Substitutions in a minibinder against NADH-quinone oxidoreductase subunit C

A phenylalanine at the end of a helix, with acidic residues nearby, marks the modeled binding site on NADH-quinone oxidoreductase subunit C from Parachlamydiales. A 65-residue minibinder meets this site with its second and third helices and the loop between them. All structures and binding outcomes here are predictions, with no experimental measurements behind them.

Target sequence: MNTLPDFDEINNNHLILSLNNALLCEIRPNMRRISFEYLKDQKKILLYFFYDTPPTQDDLDYDVEGTIIAEMGAFFPDEMQIEEKSVVLPYPQRLPNSGTGVYRRYEPPLPEDMVK

Starting binder sequence: MRYEDIEQQVKEVIKNMPDEEKRAQNTEALEKFEVVVEKMIKSGKYSDDTLRDKMLAVLLYMLQA

Structure prediction before any mutation:
């Protein structure tokens, strides 16, 4: 009889699919980028939400980020910590490339990006 | 397909997994996900089509295992 699964079986496909499932119908117009980092040694997933404007009161009342975390968490052992980090970074400030991106809002190119 | 039809397919996929530990893990995952679905239904902000698409994504996830 096998013991419970360990964290070594969790890979990027597992993380990407569970997060994509959780994002269905949860993406708000002011979300510019959603990405994650998996800190395996800490048994932690960091979810980054980059916003054009601060979350609205409606977003807070519906606990959009908490709902995403709850849906994602169904697919991991109870010891997995899923934490959100929300950053307000208004367009046209450049989004970081860090983490594994799973959502990126369409945004008009900046004039300097169009030189080529 | 309706949510309930896809949910039944998820259960069948789990049942047919050869690894007993994987069956137990995915049974627990489905149960936890269904608790979240109950809250989504009570909130009134999710259409039946959205819930169907979320359960279809669960099915695709289980087929990766």

Each mutant is made from the baseline, the best design so far, and compared with it. Substitutions are always in the binder.

Mutant 1. Glu21Ile+Lys32Tyr alters helix 2. Glu21 grazes target Thr3 and Leu4, while Lys32 forms a salt bridge with target Asp78 and hydrogen bonds to the backbone of Gly73 and Phe76. When the pair is modeled, the complex is destabilized. No reliable binding pose emerges, possibly because tyrosine cannot replace lysine's charged contacts at the end of the target helix.

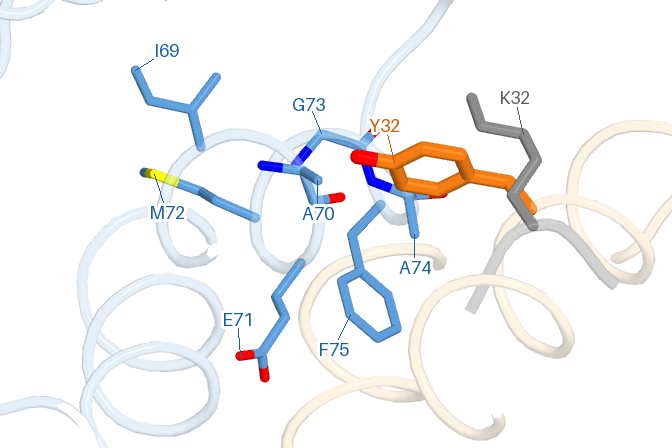
Lys32Tyr overlaid on the baseline pose near target Gly73, Ala74 and Phe75, with the old side chain gray, the new one orange and target residues blue. Only one of the repeated predictions is pictured each time, with dashes for its possible hydrogen bonds; the text counts only contacts that most of the models share.

Mutant 2. Glu21Trp+Lys54Asp changes the same glutamate and a helix 3 lysine that pairs with target Glu71 and hydrogen bonds to the backbone of Ala22 and Leu24. With both in place, predicted binding falls. The binder's placement is uncertain, but aspartate is probably too short for those bonds and may repel Glu71.

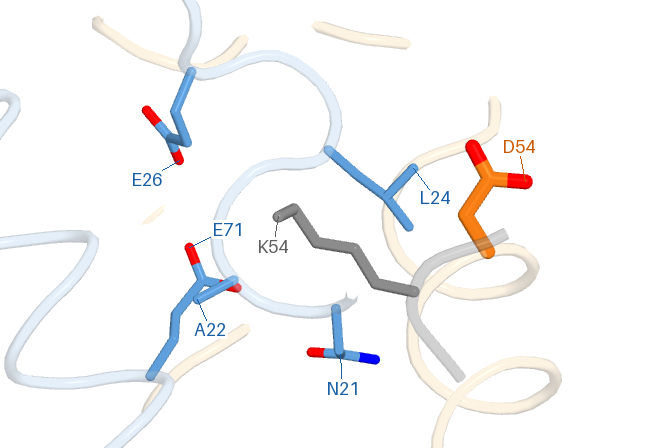
Lys54Asp overlaid on the baseline pose near target Ala22, Leu24 and Glu71.

Mutant 3. Gln25Trp+Glu28Asn replaces two helix 2 residues, one brushing target Pro5 and the other near the like-charged target Asp78. Binding is expected to decrease relative to the baseline. Removing a repulsion should help, so the bulky tryptophan may be responsible, but there is no dependable pose to check.

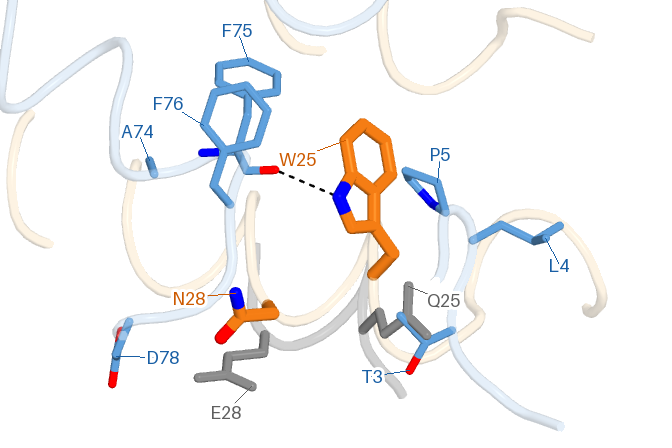
Gln25Trp+Glu28Asn near target Leu4, Pro5 and Asp78.

Mutant 4. Phe33Tyr adds a hydroxyl to a helix 2 ring resting against target Phe75. The predicted effect is favorable for binding. Tyr33 keeps that contact, also meets target Ala74 and Glu71, and hydrogen bonds to the latter, although binder Lys22 loses its salt bridge to target Glu9. Tyrosine likely suits this border between nonpolar and acidic surface. This mutant becomes the baseline.

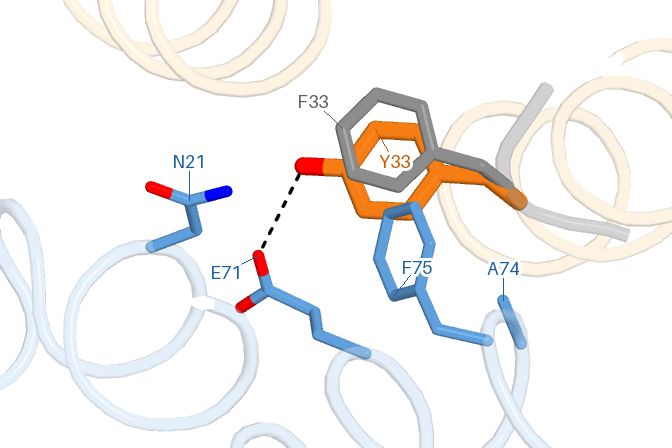
Phe33Tyr beside target Glu71, Ala74 and Phe75.

Mutant 5. Lys45Leu+Tyr61Phe changes a loop lysine lying against target Tyr62 and a helix 3 tyrosine touching target Leu17 and Phe75. Next to the baseline, this mutant is predicted to bind far worse. It cannot be placed with confidence; the missing charge, the missing hydroxyl or both could be the cause.

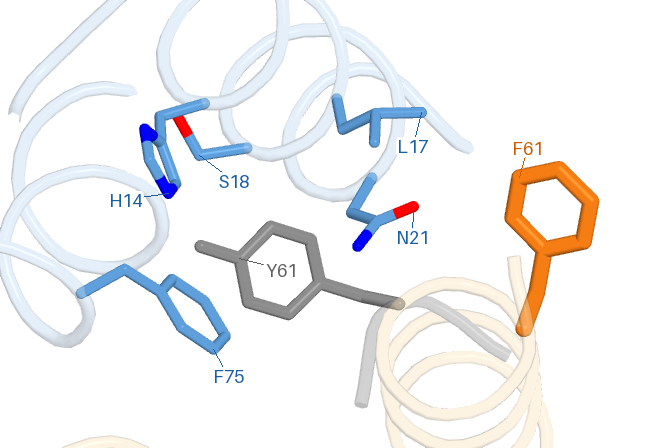
Tyr61Phe overlaid on the baseline pose near target His14, Leu17 and Phe75.

Mutant 6. Thr50Leu enlarges a helix 3 residue in contact with target Cys25. Applied to the baseline, it disfavors computed binding. Leucine additionally reaches target Leu24, but binder Gln25 and Glu28 lose contacts with the target's N-terminal segment. The larger side chain may nudge the binder out of position.

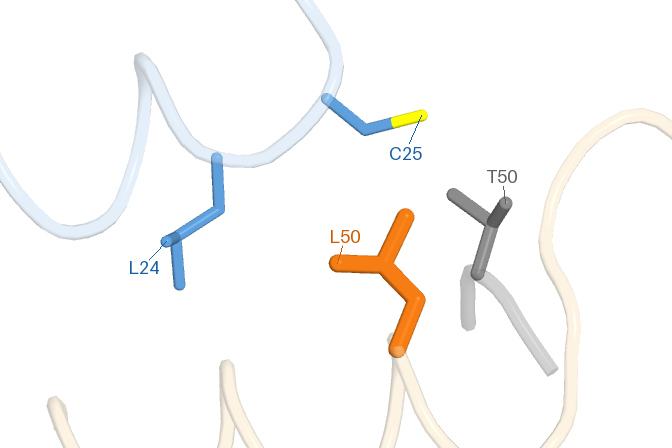
Thr50Leu beside target Leu24 and Cys25.

Mutant 7. Tyr33Lys+Val36Leu replaces the ring spanning target Glu71, Ala74 and Phe75, along with a helix 2 valine touching target Ala70. When the pair is modeled, the complex is strongly destabilized, and no convincing pose remains. Lysine could in principle pair with Glu71, but probably cannot reproduce the ring's packing, and leucine may crowd Ala70.

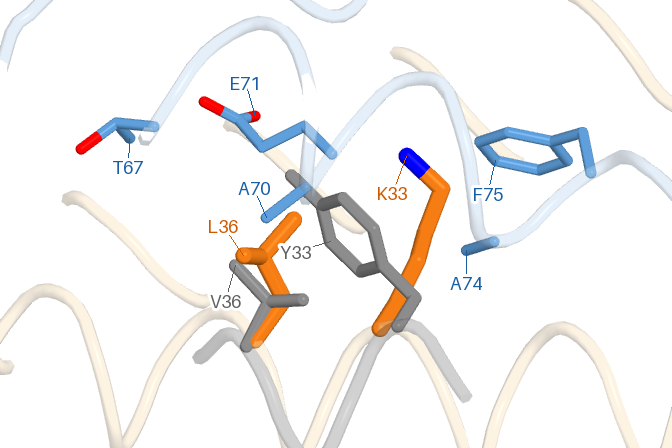
Tyr33Lys+Val36Leu overlaid on the baseline pose near target Ala70, Glu71 and Phe75.

Mutant 8. Tyr46Phe+Ala57Arg alters a loop tyrosine hydrogen bonded to target Glu26 and a helix 3 alanine set against target Asn21. With both in place, predicted binding falls sharply. The pose is unresolved. Phenylalanine lacks the hydroxyl for that bond and arginine may not fit beside Asn21, so either could contribute.

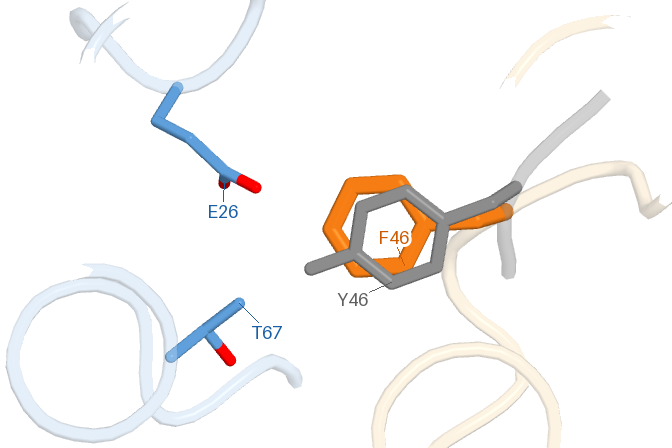
Tyr46Phe overlaid on the baseline pose near target Glu26 and Thr67.

Mutant 9. Ala24Gln+Tyr61Leu changes a helix 2 alanine touching target Thr3 and the tyrosine over target Leu17 and Phe75. Binding is expected to stay about level with the baseline. The pose shifts and Gln24 finds no lasting partner, while Leu61 contacts target His14, Leu17 and Phe75. An aliphatic side chain apparently can cover this patch too. Neither substitution is kept.

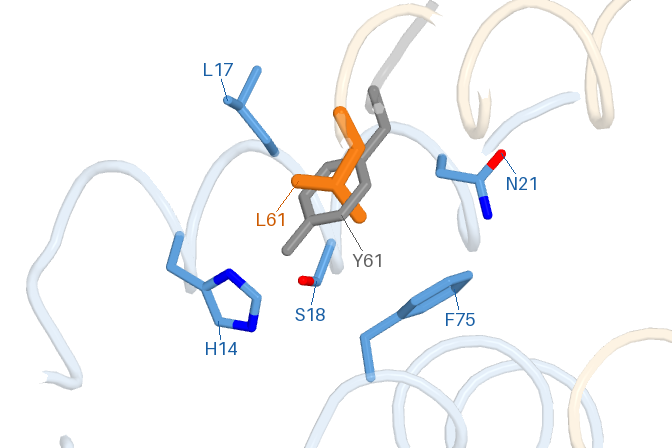
Tyr61Leu beside target His14, Leu17 and Phe75.

Mutant 10. Ala57Gly removes the methyl group from a residue that touches target Asn21 and hydrogen bonds to it through the backbone. The predicted effect is roughly neutral for binding. Glycine only skims Asn21, suggesting that this contact contributes little. The baseline is unchanged.

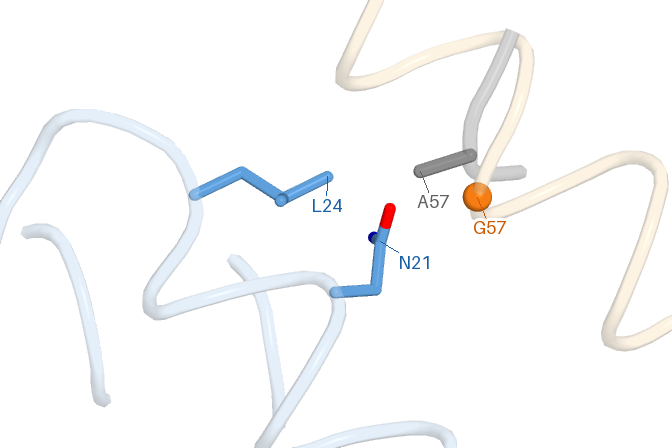
Ala57Gly near target Asn21 and Leu24.

Mutant 11. Lys45Trp+Met62Val replaces the lysine against target Tyr62 and a helix 3 methionine with no persistent target contact. Next to the baseline, this mutant is predicted to bind worse. Trp45 still meets target Tyr62, binder Tyr46 gains a hydrogen bond to it, and Val62 stays unengaged. These contacts do not explain the decline, though losing the loop's positive charge might.

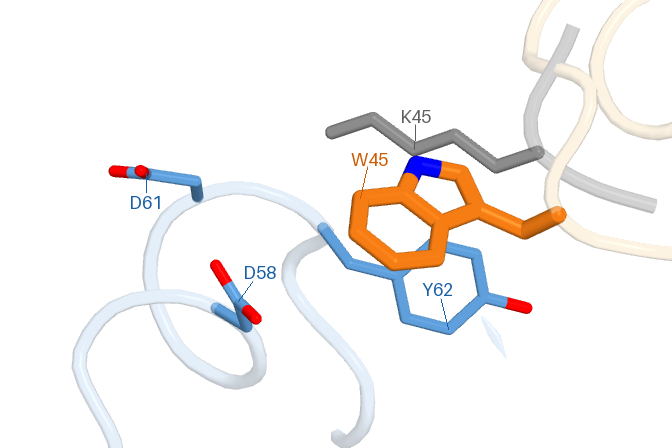
Lys45Trp near target Asp58, Asp61 and Tyr62.

Mutant 12. Tyr33Glu+Val58Ala changes the tyrosine bonded to target Glu71 and a helix 3 valine, both of which touch target Phe75. Applied to the baseline, the pair disfavors computed binding. Ala58 still reaches Phe75, but Glu33 makes only glancing contacts, and binder Ala29 and Val36 lose their packing. Thinner nonpolar cover and an acid near Glu71 are plausible causes.

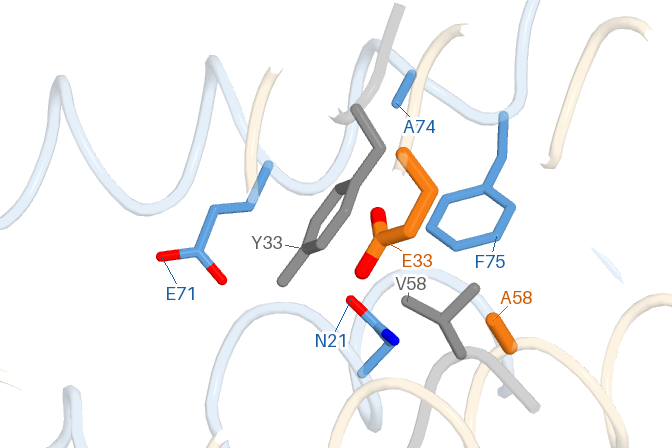
Tyr33Glu+Val58Ala near target Glu71, Ala74 and Phe75.

Mutant 13. Glu21Lys+Lys45Arg reverses a negative charge now close to target Glu9 and retains the positive charge beside target Tyr62. When the pair is modeled, the complex is stabilized. Lys21 forms a salt bridge with target Asp6. Arg45 keeps the Tyr62 contact and pairs with target Asp58, despite lying near target Arg28. Better matching of acidic surface is the likely reason, though neither substitution is tested alone. Both enter the baseline.

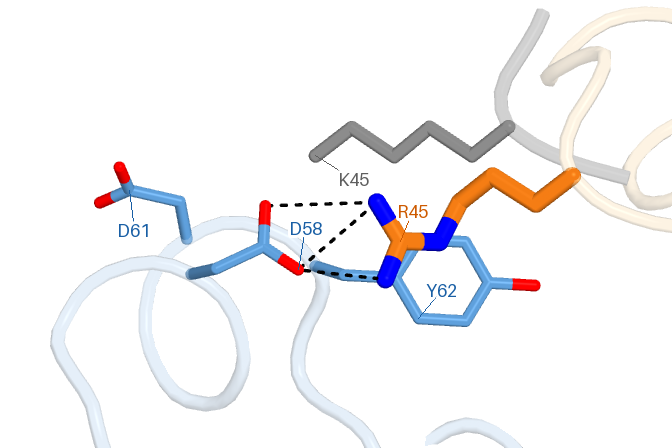
Lys45Arg near target Asp58, Asp61 and Tyr62.

Mutant 14. Ala57Gly+Ala65Asn changes the alanine against target Asn21 and the binder's last residue, which grazes target Met1. With both in place, predicted binding rises. Gly57 hardly reaches Asn21, while Asn65 settles against target Asn13 and His14. Because Ala57Gly alone is about neutral on the previous baseline, the gain probably comes from asparagine extending the interface onto this polar patch. Both are carried forward.

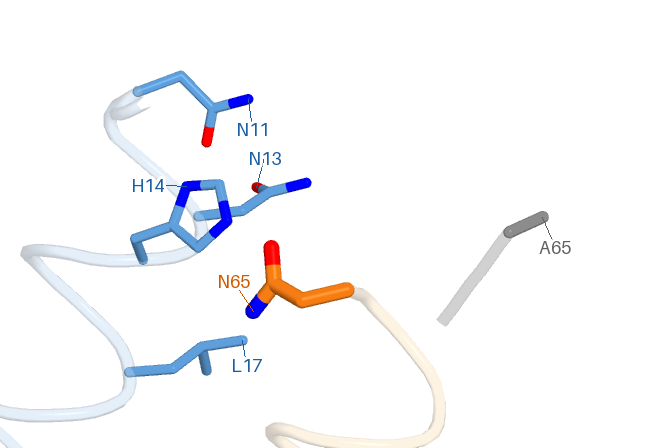
Ala65Asn near target Asn13 and His14, with the previous binder overlaid on the new pose.

Mutant 15. Arg45Tyr+Asn65Phe puts aromatic rings at the positions touching target Tyr62 and target Asn13 and His14, respectively. Binding is expected to decrease greatly relative to the baseline. Both rings keep those contacts, and Phe65 adds target Leu17, so packing does not account for the result. Charged or polar side chains may be better suited to these edges.

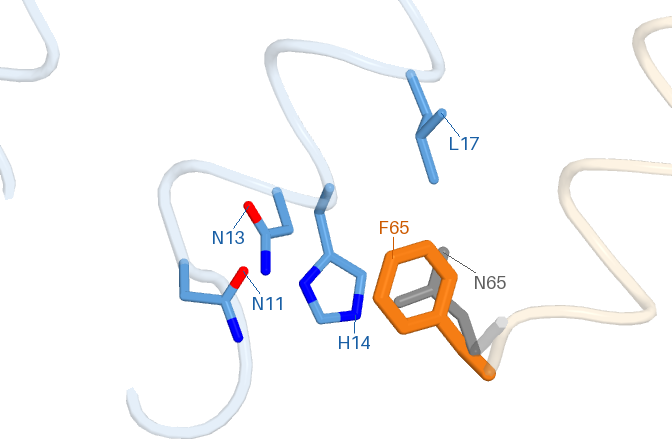
Asn65Phe near target Asn13, His14 and Leu17.

Mutant 16. Lys21Tyr+Val58Ser replaces a lysine now paired with target Glu9 and the valine against target Phe75. The predicted effect is strongly unfavorable for binding. No trustworthy pose is obtained. Losing the salt bridge and placing a small polar group against the phenyl ring could both be costly.

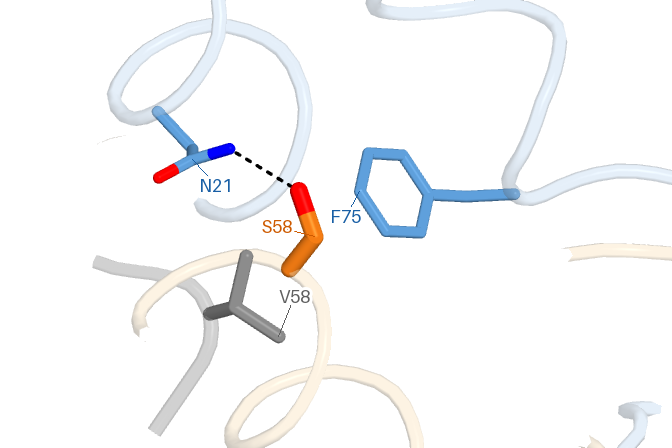
Val58Ser near target Asn21 and Phe75.

Mutant 17. Ile6Ala+Gln64Leu changes a helix 1 residue without a stable target contact and a helix 3 glutamine lying on target Leu17. Next to the baseline, this mutant is predicted to bind better. Ala6 remains unengaged, while Leu64 gives Leu17 a nonpolar partner, a plausible benefit that is not tested separately. Binder Tyr33 and Val36 regain contacts with target Glu71 and Ala70, but they also do so in mutant 15, so that alone is no explanation. Both substitutions are kept.

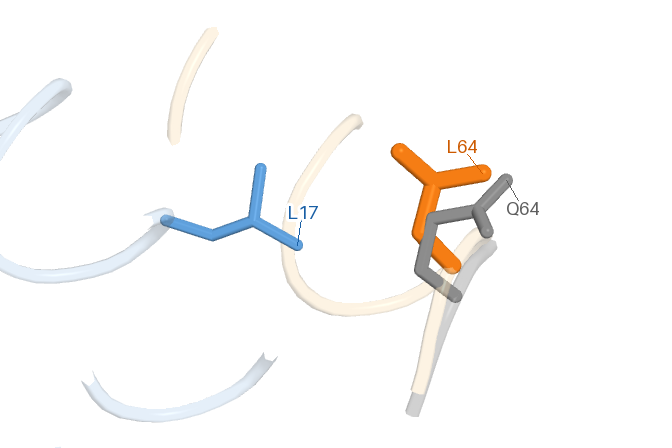
Gln64Leu beside target Leu17.

Mutant 17 is the best design overall, with a confidently modeled interface and far better predicted binding than the start. It carries Ile6Ala+Glu21Lys+Phe33Tyr+Lys45Arg+Ala57Gly+Gln64Leu+Ala65Asn.

Final binder sequence: MRYEDAEQQVKEVIKNMPDEKKRAQNTEALEKYEVVVEKMIKSGRYSDDTLRDKMLGVLLYMLLN

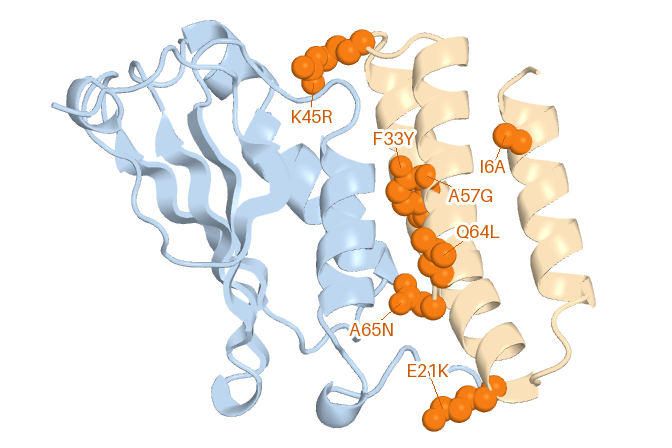
The final complex, with the target pale blue, the binder pale orange and side chains that differ from the start as orange spheres.

The predictions favor a binder that surrounds target Phe75 with nonpolar surface, supplied here by Ala29, Tyr33, Val58 and Tyr61. Tyrosine at 33 has the most direct support, and its hydroxyl reaches target Asn21 and Glu71. Leucine appears tolerable at 61 and suitable at 64, both facing target Leu17, while position 57 accepts alanine or glycine.

Around this center, the predictions favor positive side chains facing the target's acids: binder Lys21 toward Asp6 or Glu9, Lys32 toward Asp78, Lys54 toward Glu26 and Glu71, and Arg45 against target Tyr62 near Asp58. They also favor keeping binder Tyr46 bonded to target Glu26 and a polar Asn65 beside target Asn13 and His14. They disfavor leucine at 50 and mutants that trade those positive charges for hydrophobic or acidic groups, put a charge at 33 or shrink Val58. Most of these preferences rest on paired substitutions, so their assignment to single positions remains an inference.